Tuning an antibody against a Streptomyces C40 peptidase

The target was a C40 family peptidase from Streptomyces, possibly a single domain of it.

Target sequence: LGDDSSASGRAAAAFSAAQSKIGSPYVYGASGPSSYDCSGLTSWAYAQAGVSIPRTSEAQAGIGTRLTRSQLQVGDLVFFFNDLHHVGLYAGNGQILHAPRTGTVVRYESMDTIGGPFMFGVRV

Starting antibody Fv: VH: QVKLVESGGGVVQPGRSLRLSCEASGFTFSNSMDHWVRQAPGKGLEWVAVIYDDGGDTYYADSVKGRFTISRDNSKNTVFMQMDSLRAEDTAVYYCHRFAVENDEQFYYWGQGTLVTVSS VL: DIQMTQSPSTLSASVGDRVTITCRASQFNVGELAWYQQKPGKAPKLLIYKVSELASGVPSRFSGSGSETHFTLTISSLQPDDVATYYCQESSHRGLTFGQGTKVEIK

Modelled complex:
Amino acid sequence: LGDDSSASGRAAAAFSAAQSKIGSPYVYGASGPSSYDCSGLTSWAYAQAGVSIPRTSEAQAGIGTRLTRSQLQVGDLVFFFNDLHHVGLYAGNGQILHAPRTGTVVRYESMDTIGGPFMFGVRV
Amino acid sequence: QVKLVESGGGVVQPGRSLRLSCEASGFTFSNSMDHWVRQAPGKGLEWVAVIYDDGGDTYYADSVKGRFTISRDNSKNTVFMQMDSLRAEDTAVYYCHRFAVENDEQFYYWGQGTLVTVSS
Amino acid sequence: DIQMTQSPSTLSASVGDRVTITCRASQFNVGELAWYQQKPGKAPKLLIYKVSELASGVPSRFSGSGSETHFTLTISSLQPDDVATYYCQESSHRGLTFGQGTKVEIK
Repeated sequence: LGDDSSASGRAAAAFSAAQSKIGSPYVYGASGPSSYDCSGLTSWAYAQAGVSIPRTSEAQAGIGTRLTRSQLQVGDLVFFFNDLHHVGLYAGNGQILHAPRTGTVVRYESMDTIGGPFMFGVRV
Repeated sequence: QVKLVESGGGVVQPGRSLRLSCEASGFTFSNSMDHWVRQAPGKGLEWVAVIYDDGGDTYYADSVKGRFTISRDNSKNTVFMQMDSLRAEDTAVYYCHRFAVENDEQFYYWGQGTLVTVSS
Repeated sequence: DIQMTQSPSTLSASVGDRVTITCRASQFNVGELAWYQQKPGKAPKLLIYKVSELASGVPSRFSGSGSETHFTLTISSLQPDDVATYYCQESSHRGLTFGQGTKVEIK
């Protein structure tokens, strides 16, 4: 959907890259190409779109303007928990694409079932 | 075959400084996180600091923020911790701990520790 | 911040007993969970990583299980060599959190 000169173009490319990794195992500390943790997936995905973002979810939360839930677009970073320890890519329709935790895989999940509060989004 | 060796511990007066070193030998990992973990006499393990290999991101326990600085020299495969404004409560054995991921496998390495004693 | 609450603080059991140590995380979505054994004067020794994976060289009587906020370390048949203090460790991107430890004794 995105234009290559816009944030939506970068976000669409990053989201498409992350989709190619659905089913990849969660491994704490991993950032690809075979396994990921939460911010490892997001940083890898944006690197495929030519954009470098920080490695940790907490640092990623500081790289742009904070977005409300209604402002989210596909590919935006979405942060959870008061300490911002979890991040995924907005997938539309209240869903995220993320690497959740040990014992799971990169998958879609409702923002309402993460186990902690949505805090804000960030557009890369 | 990876071995971590800490050095730089000793006895110092409150308010003074020490610099700890942790030299790794064996093979070099990318995609690693290096920690300092301490244990006061008779107490449990307490995390102190971490440094990431991929840009030098660092995080600190609240008890040491502003006083301790973790750093690393990848060319020497060595992690440092500069400890300033030392207090009696910093007395502990300090362990170097490397966590690495390679080929989807996690590797946990620990040194044997170096003792820091802060007393008059 | 995640807090790890370990129980019991001290455990006394006979040789051959099955023992269970628990850790509870204060937050859902714990990233990584490991267990360590530590004997006096020694560095921590990894027993379990990735919640349930046995570390190399660790006897098969040790096992780990759990998910979300509740995790357990089990020793299926306690041996004299298992007298030690055990710690759970949670890993996050901002650092590590250890449980307060469980001292295991033979009675």

The site was mostly loops, including Tyr26 to Ser31, Pro54 to Thr56 and Thr102, with helical residues such as Ser39 and Glu58. Antibody residues are marked VH or VL and numbered sequentially along each chain; unmarked residues are the target's. Every structure, gain, loss and tie here was computed rather than measured. Each variant was built from and compared with the reference, the best design so far.

1. The first variant changed VH phenylalanine 99, which lay against Tyr28, to methionine, and VL arginine 94, salt-bridged to Glu58, to lysine. Predicted affinity was lower. Both contacts survived, so the cause was unclear, though methionine may suit Tyr28 less than an aromatic ring does.

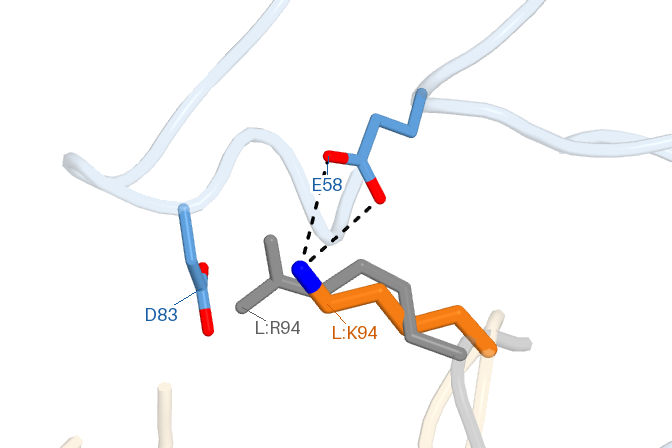
VL arginine 94 to lysine near Glu58 and Asp83, with the old side chain gray, the new orange and target residues blue. These views use one predicted model apiece and draw its polar contacts as dashes; some don't hold up in repeat predictions, and the text doesn't count them.

2. VH valine 101, resting on Gly29 and Ala30, became proline, and VL serine 92, whose backbone hydrogen-bonded to Tyr28, became leucine. The variant ranked far worse. No reliable complex emerged; either substitution might have distorted its CDR3 loop.

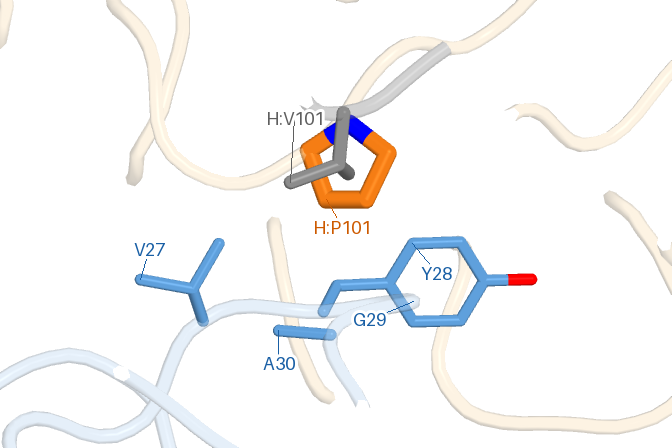
VH valine 101 to proline beside Val27 to Ala30.

3. VL glutamine 27 to tyrosine was paired with VL lysine 50 to tyrosine. The glutamine had hydrogen-bonded to Asp83 and touched His85, while the lysine grazed Val27 and Thr102. Predicted binding was much weaker. VL Tyr27 kept Asp83 but lost His85, and VL Tyr50 met Thr102, modest changes that hardly explained the drop.

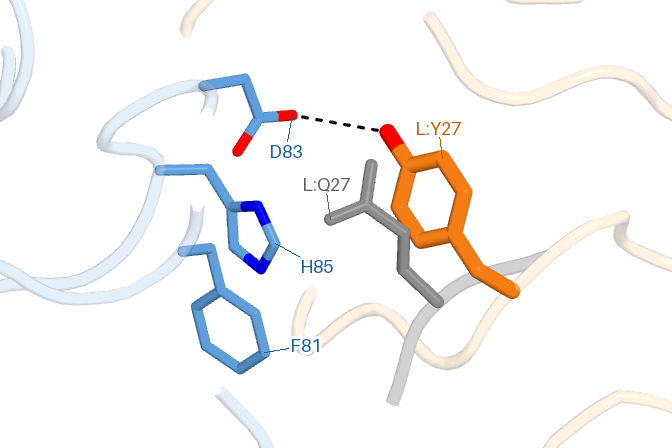
VL glutamine 27 to tyrosine near Phe81, Asp83 and His85.

4. VH phenylalanine 99 went to valine and VH valine 101 to alanine, shrinking side chains that covered Tyr28, Gly29 and Ala30. By the model, this variant was far less likely to bind. It had no dependable placement, plausibly because too much nonpolar surface was gone.

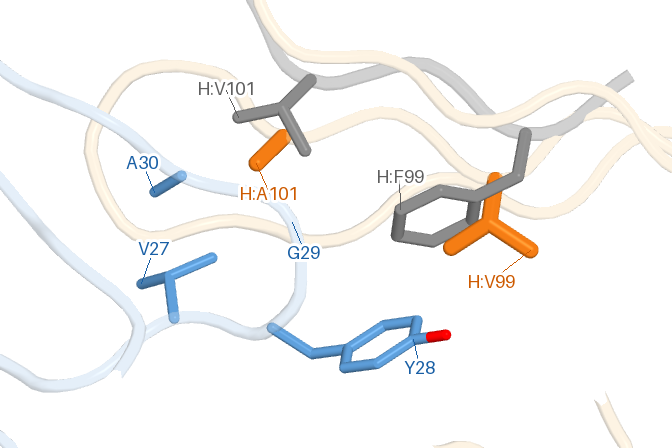
VH valine 101 to alanine and phenylalanine 99 to valine, beside Val27 to Ala30.

5. VH aspartate 57, skimming Arg55 and Thr56, became serine. VL histidine 93, which hydrogen-bonded to Asp37 and Ser39 and touched Thr56, became glutamate. The pair was expected to enhance affinity. VL Glu93 hydrogen-bonded to the backbone of Ser57 and Glu58, and VH Asp54 to that of Arg55. A carboxylate suits the exposed amides at the start of a helix, which may have helped, though neither substitution was tested alone. Both were carried into the new reference.

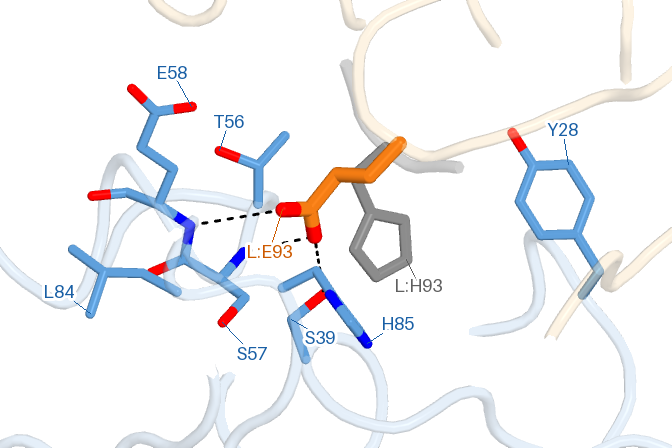
VL histidine 93 to glutamate among Tyr28, Ser39, Thr56, Ser57 and Glu58.

6. Next came VH serine 57 to tyrosine and VL serine 91 to arginine. The first serine had brushed Pro54 to Thr56 and Ala59; the second sat against Tyr28. Predicted affinity was much lower. The model could not settle on a complex, leaving no contacts to explain why.

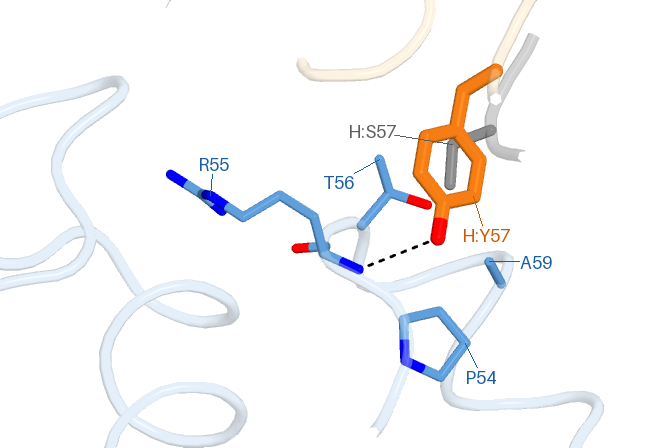
VH serine 57 to tyrosine near Pro54, Arg55, Thr56 and Ala59.

7. At the same two spots, VH serine 57 again became tyrosine, while VL serine 91 became asparagine. This variant ranked worse. VL Asn91 stayed on Tyr28. VH Tyr57 leaned on Pro54 and Arg55 and hydrogen-bonded to the Arg55 backbone, but VH Asp54 lost its own bond there, so the ring may merely have displaced a useful contact.

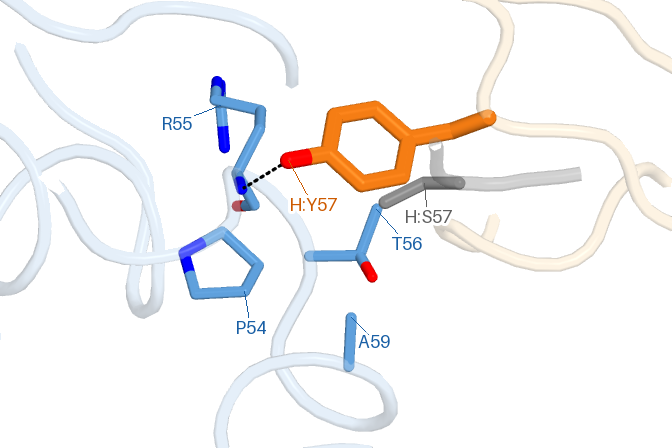
VH serine 57 to tyrosine, shown with Pro54, Arg55, Thr56 and Ala59.

8. VH aspartate 54, bonded to the Arg55 backbone, became leucine, and VH valine 101, over Gly29 and Ala30, became tyrosine. The substitutions were expected to reduce affinity sharply. No convincing arrangement was found. Leucine cannot make that side-chain hydrogen bond, and tyrosine may have crowded the target loop.

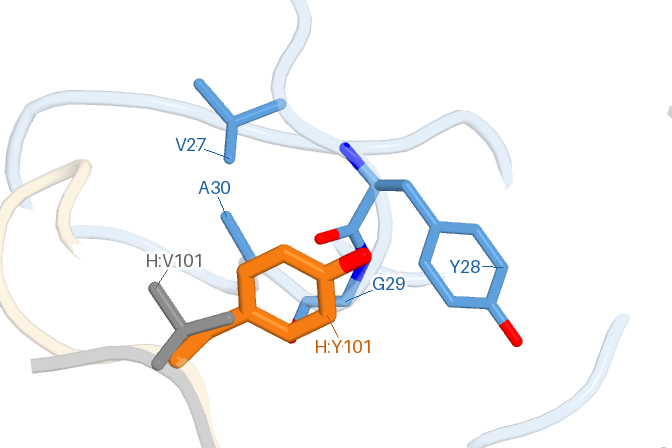
VH valine 101 to tyrosine, overlaid on the reference pose beside Val27 to Ala30.

9. VH tyrosine 59 to phenylalanine removed a hydroxyl bonded to Thr56, and VL glutamate 32 to tyrosine replaced a residue that touched Tyr28 and hydrogen-bonded to Thr102. Predicted binding was weaker. The rings still met Thr56 and Tyr28, respectively, but both hydrogen bonds disappeared, a likely cost.

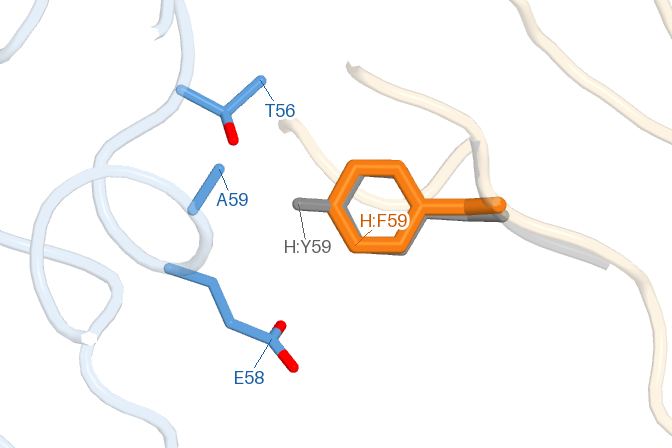
VH tyrosine 59 to phenylalanine near Thr56, Glu58 and Ala59.

10. VH valine 101, on Gly29 and Ala30, became serine, and VL glutamate 32, contacting Tyr28 and Thr102, became glutamine. The result ranked far worse. VH Ser101 scarcely reached the loop, VL Gln32 lacked the Thr102 bond, and VH Asp104 lost contacts with Ser34 and Ser35. A small polar residue probably covered this patch poorly.

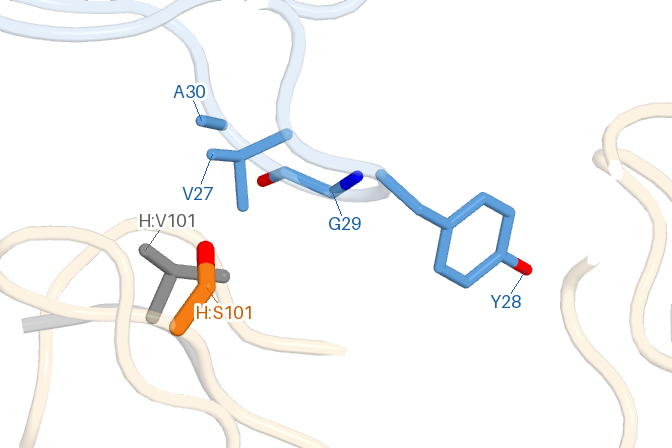
VH valine 101 to serine beside Val27 to Ala30.

11. VH aspartate 54 to methionine, at the Arg55 contact, accompanied VH valine 101 to tyrosine, at Gly29 and Ala30. Binding was much less likely, by the model. As in variant 8, no trustworthy complex formed, and the lost aspartate could not be separated from the added ring.

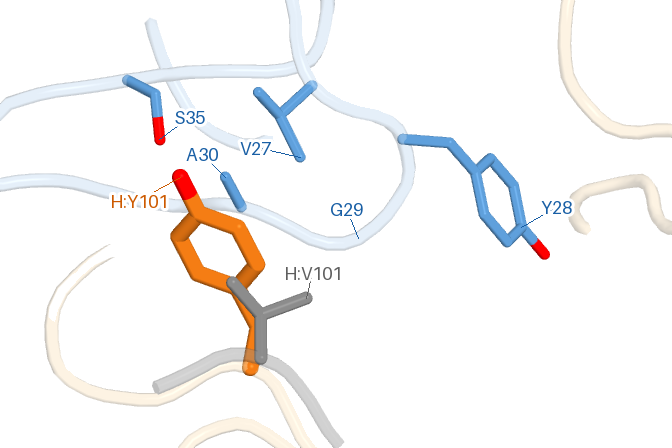
VH valine 101 to tyrosine, overlaid on the reference pose with Val27 to Ala30 and Ser35.

12. VH serine 57, lightly touching the Arg55 region, became tryptophan, and VL serine 92, backbone-bonded to Tyr28, became leucine. Predicted affinity was far lower. The antibody shifted, putting VH Trp57 on His85 and VL Leu92 near Asp83, and VH Tyr52 and VH Asp54 lost contacts with Arg55. The original fit apparently could not accommodate this extra bulk.

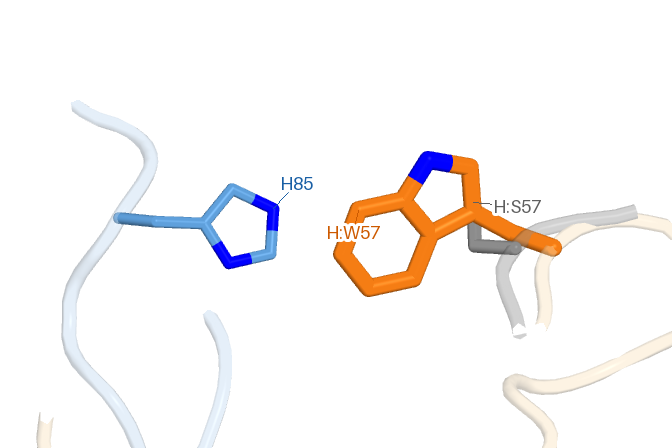
VH serine 57 to tryptophan near His85, with the reference antibody overlaid on the new pose.

13. VH asparagine 31, hydrogen-bonded to Ser31, and VL serine 91, against Tyr28, both became arginine. Predicted affinity was essentially unchanged, and the reference stayed. VH Arg31 only grazed Ser31 and Gly32, while VL Arg91 lay on Tyr28. That arginine was thus tolerable here, suggesting it alone did not account for variant 6.

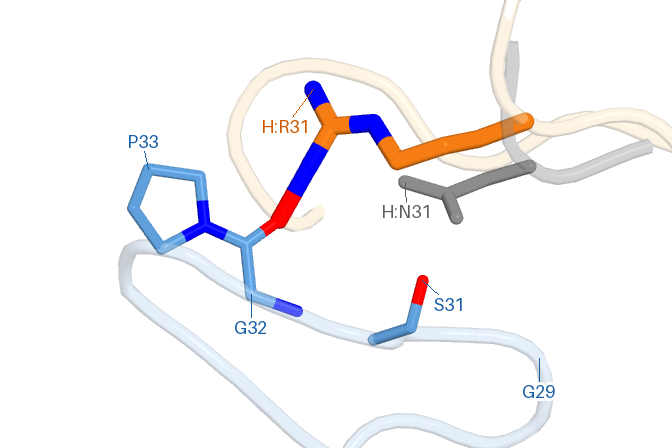
VH asparagine 31 to arginine near Gly29, Ser31, Gly32 and Pro33.

14. VH valine 101, on Gly29 and Ala30, became leucine, and VL arginine 94, paired with Glu58, became lysine. Predicted binding weakened. VH Leu101 also reached Val27, and VL Lys94 kept the salt bridge and bonded to the Asp83 backbone. However, VH Asn31 and VH Asp54 lost hydrogen bonds, perhaps outweighing those additions.

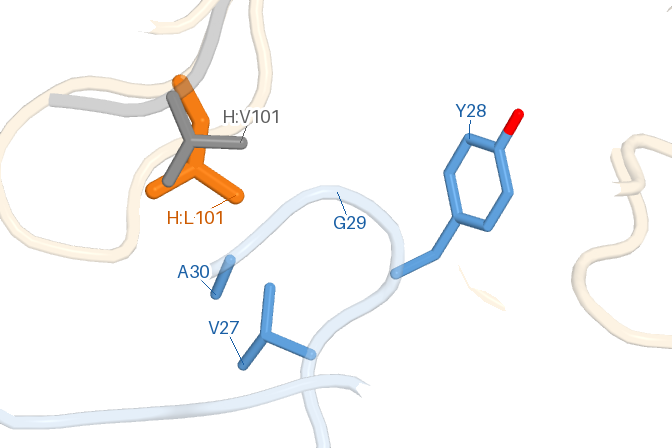
VH valine 101 to leucine beside Val27 to Ala30.

15. VH glutamine 106, bonded to the Tyr28 backbone, became arginine, and VL arginine 94, the partner of Glu58, became tyrosine. This was expected to reduce affinity greatly. VL Tyr94 touched Glu58 and His85 and bonded to the backbone of Asp83 and Leu84, but VH Arg106 hardly reached Val27. Losing the salt bridge, the Tyr28 bond and VH Val101's packing probably mattered more.

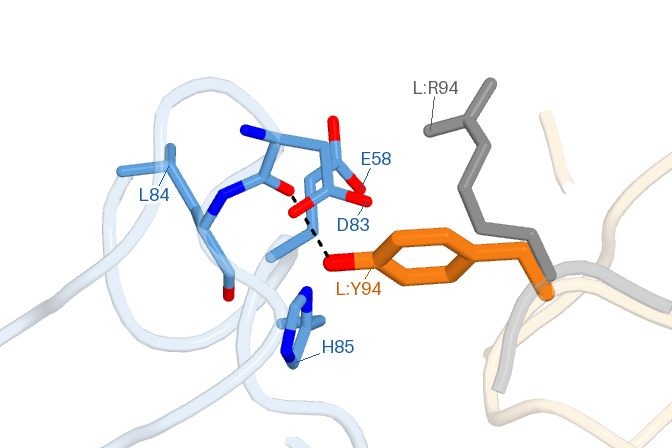
VL arginine 94 to tyrosine near Glu58, Asp83, Leu84 and His85.

16. VH tyrosine 59, which lay against and hydrogen-bonded to Thr56, became threonine, and VL asparagine 29, by now without a consistent partner, became glutamine. The variant ranked worse. VL Gln29 reached Phe81, but VH Thr59 only brushed Glu58. As in variant 9, giving up the Thr56 bond was a plausible cause.

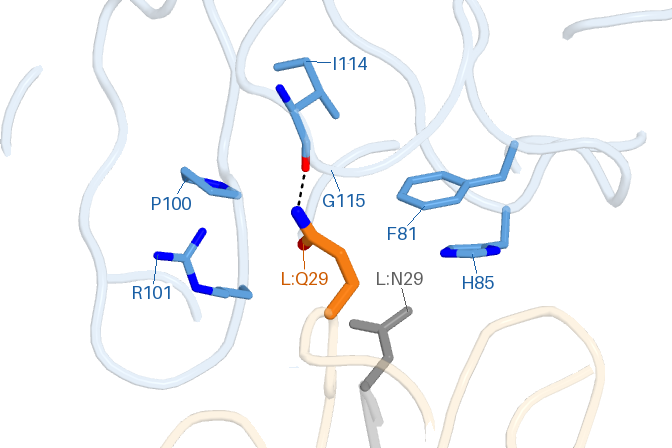
VL asparagine 29 to glutamine near Phe81, His85, Pro100 and Arg101.

17. VH methionine 33, against Tyr28, became alanine, and VL glycine 31, just within reach of Thr102, became asparagine. Predicted affinity was higher. VH Ala33 made no lasting contact, but VL Asn31 met Tyr28 and hydrogen-bonded through its backbone to Thr102, while VH Phe99 gained Gly29 and VH Asn31 bonded to its backbone. Together, the substitutions may have let the target loop sit more snugly, and both were kept.

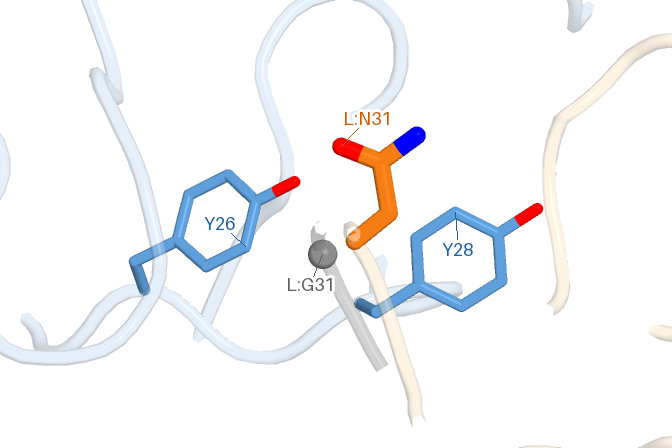
VL glycine 31 to asparagine beside Tyr26 and Tyr28.

Variant 17 was the best design overall, ranking far above the start, with a confidently predicted interface. It carried VH Ala33, VH Ser57, VL Asn31 and VL Glu93.

Final sequence: VH: QVKLVESGGGVVQPGRSLRLSCEASGFTFSNSADHWVRQAPGKGLEWVAVIYDDGGSTYYADSVKGRFTISRDNSKNTVFMQMDSLRAEDTAVYYCHRFAVENDEQFYYWGQGTLVTVSS VL: DIQMTQSPSTLSASVGDRVTITCRASQFNVNELAWYQQKPGKAPKLLIYKVSELASGVPSRFSGSGSETHFTLTISSLQPDDVATYYCQESSERGLTFGQGTKVEIK

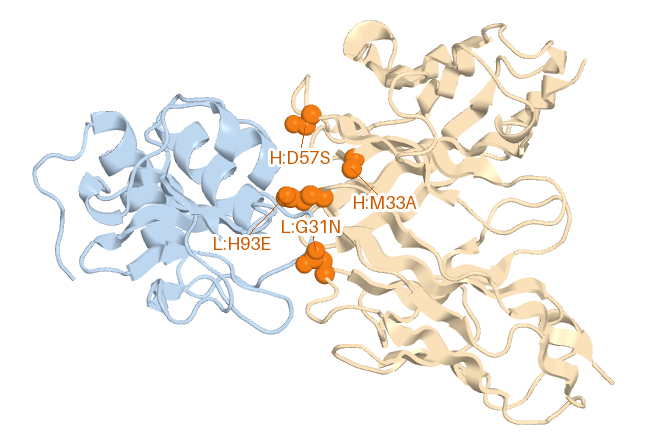
The final complex, target pale blue and antibody pale orange, with side chains that differ from the start as orange spheres.

Because substitutions came in pairs, preferences at single positions remain inferences. The predictions favored surrounding Tyr28 with aromatic VH Phe99 and with VL Asn31, VL Glu32 and VL Ser91, backed by hydrogen bonds from VH Gln106 and the VL Ser92 backbone. Over Gly29 and Ala30, they favored the compact, nonpolar VH Val101; every variant replacing it ranked lower.

Around that center, the model preferred polar partners: VH Asp54 for Arg55, the VH Tyr59 hydroxyl for Thr56, VL Glu93 for Ser39 and the Ser57 backbone despite nearby Asp37, and VL Arg94 for Glu58. VH Tyr52 also covered Arg55 and Thr56, and VH Asp104 held Ser35. The predictions favored small residues at VH 33 and VH 57, and argued against rings at VH 57 or VH 101, leucine at VL 92, and trading established hydrogen bonds for bulk.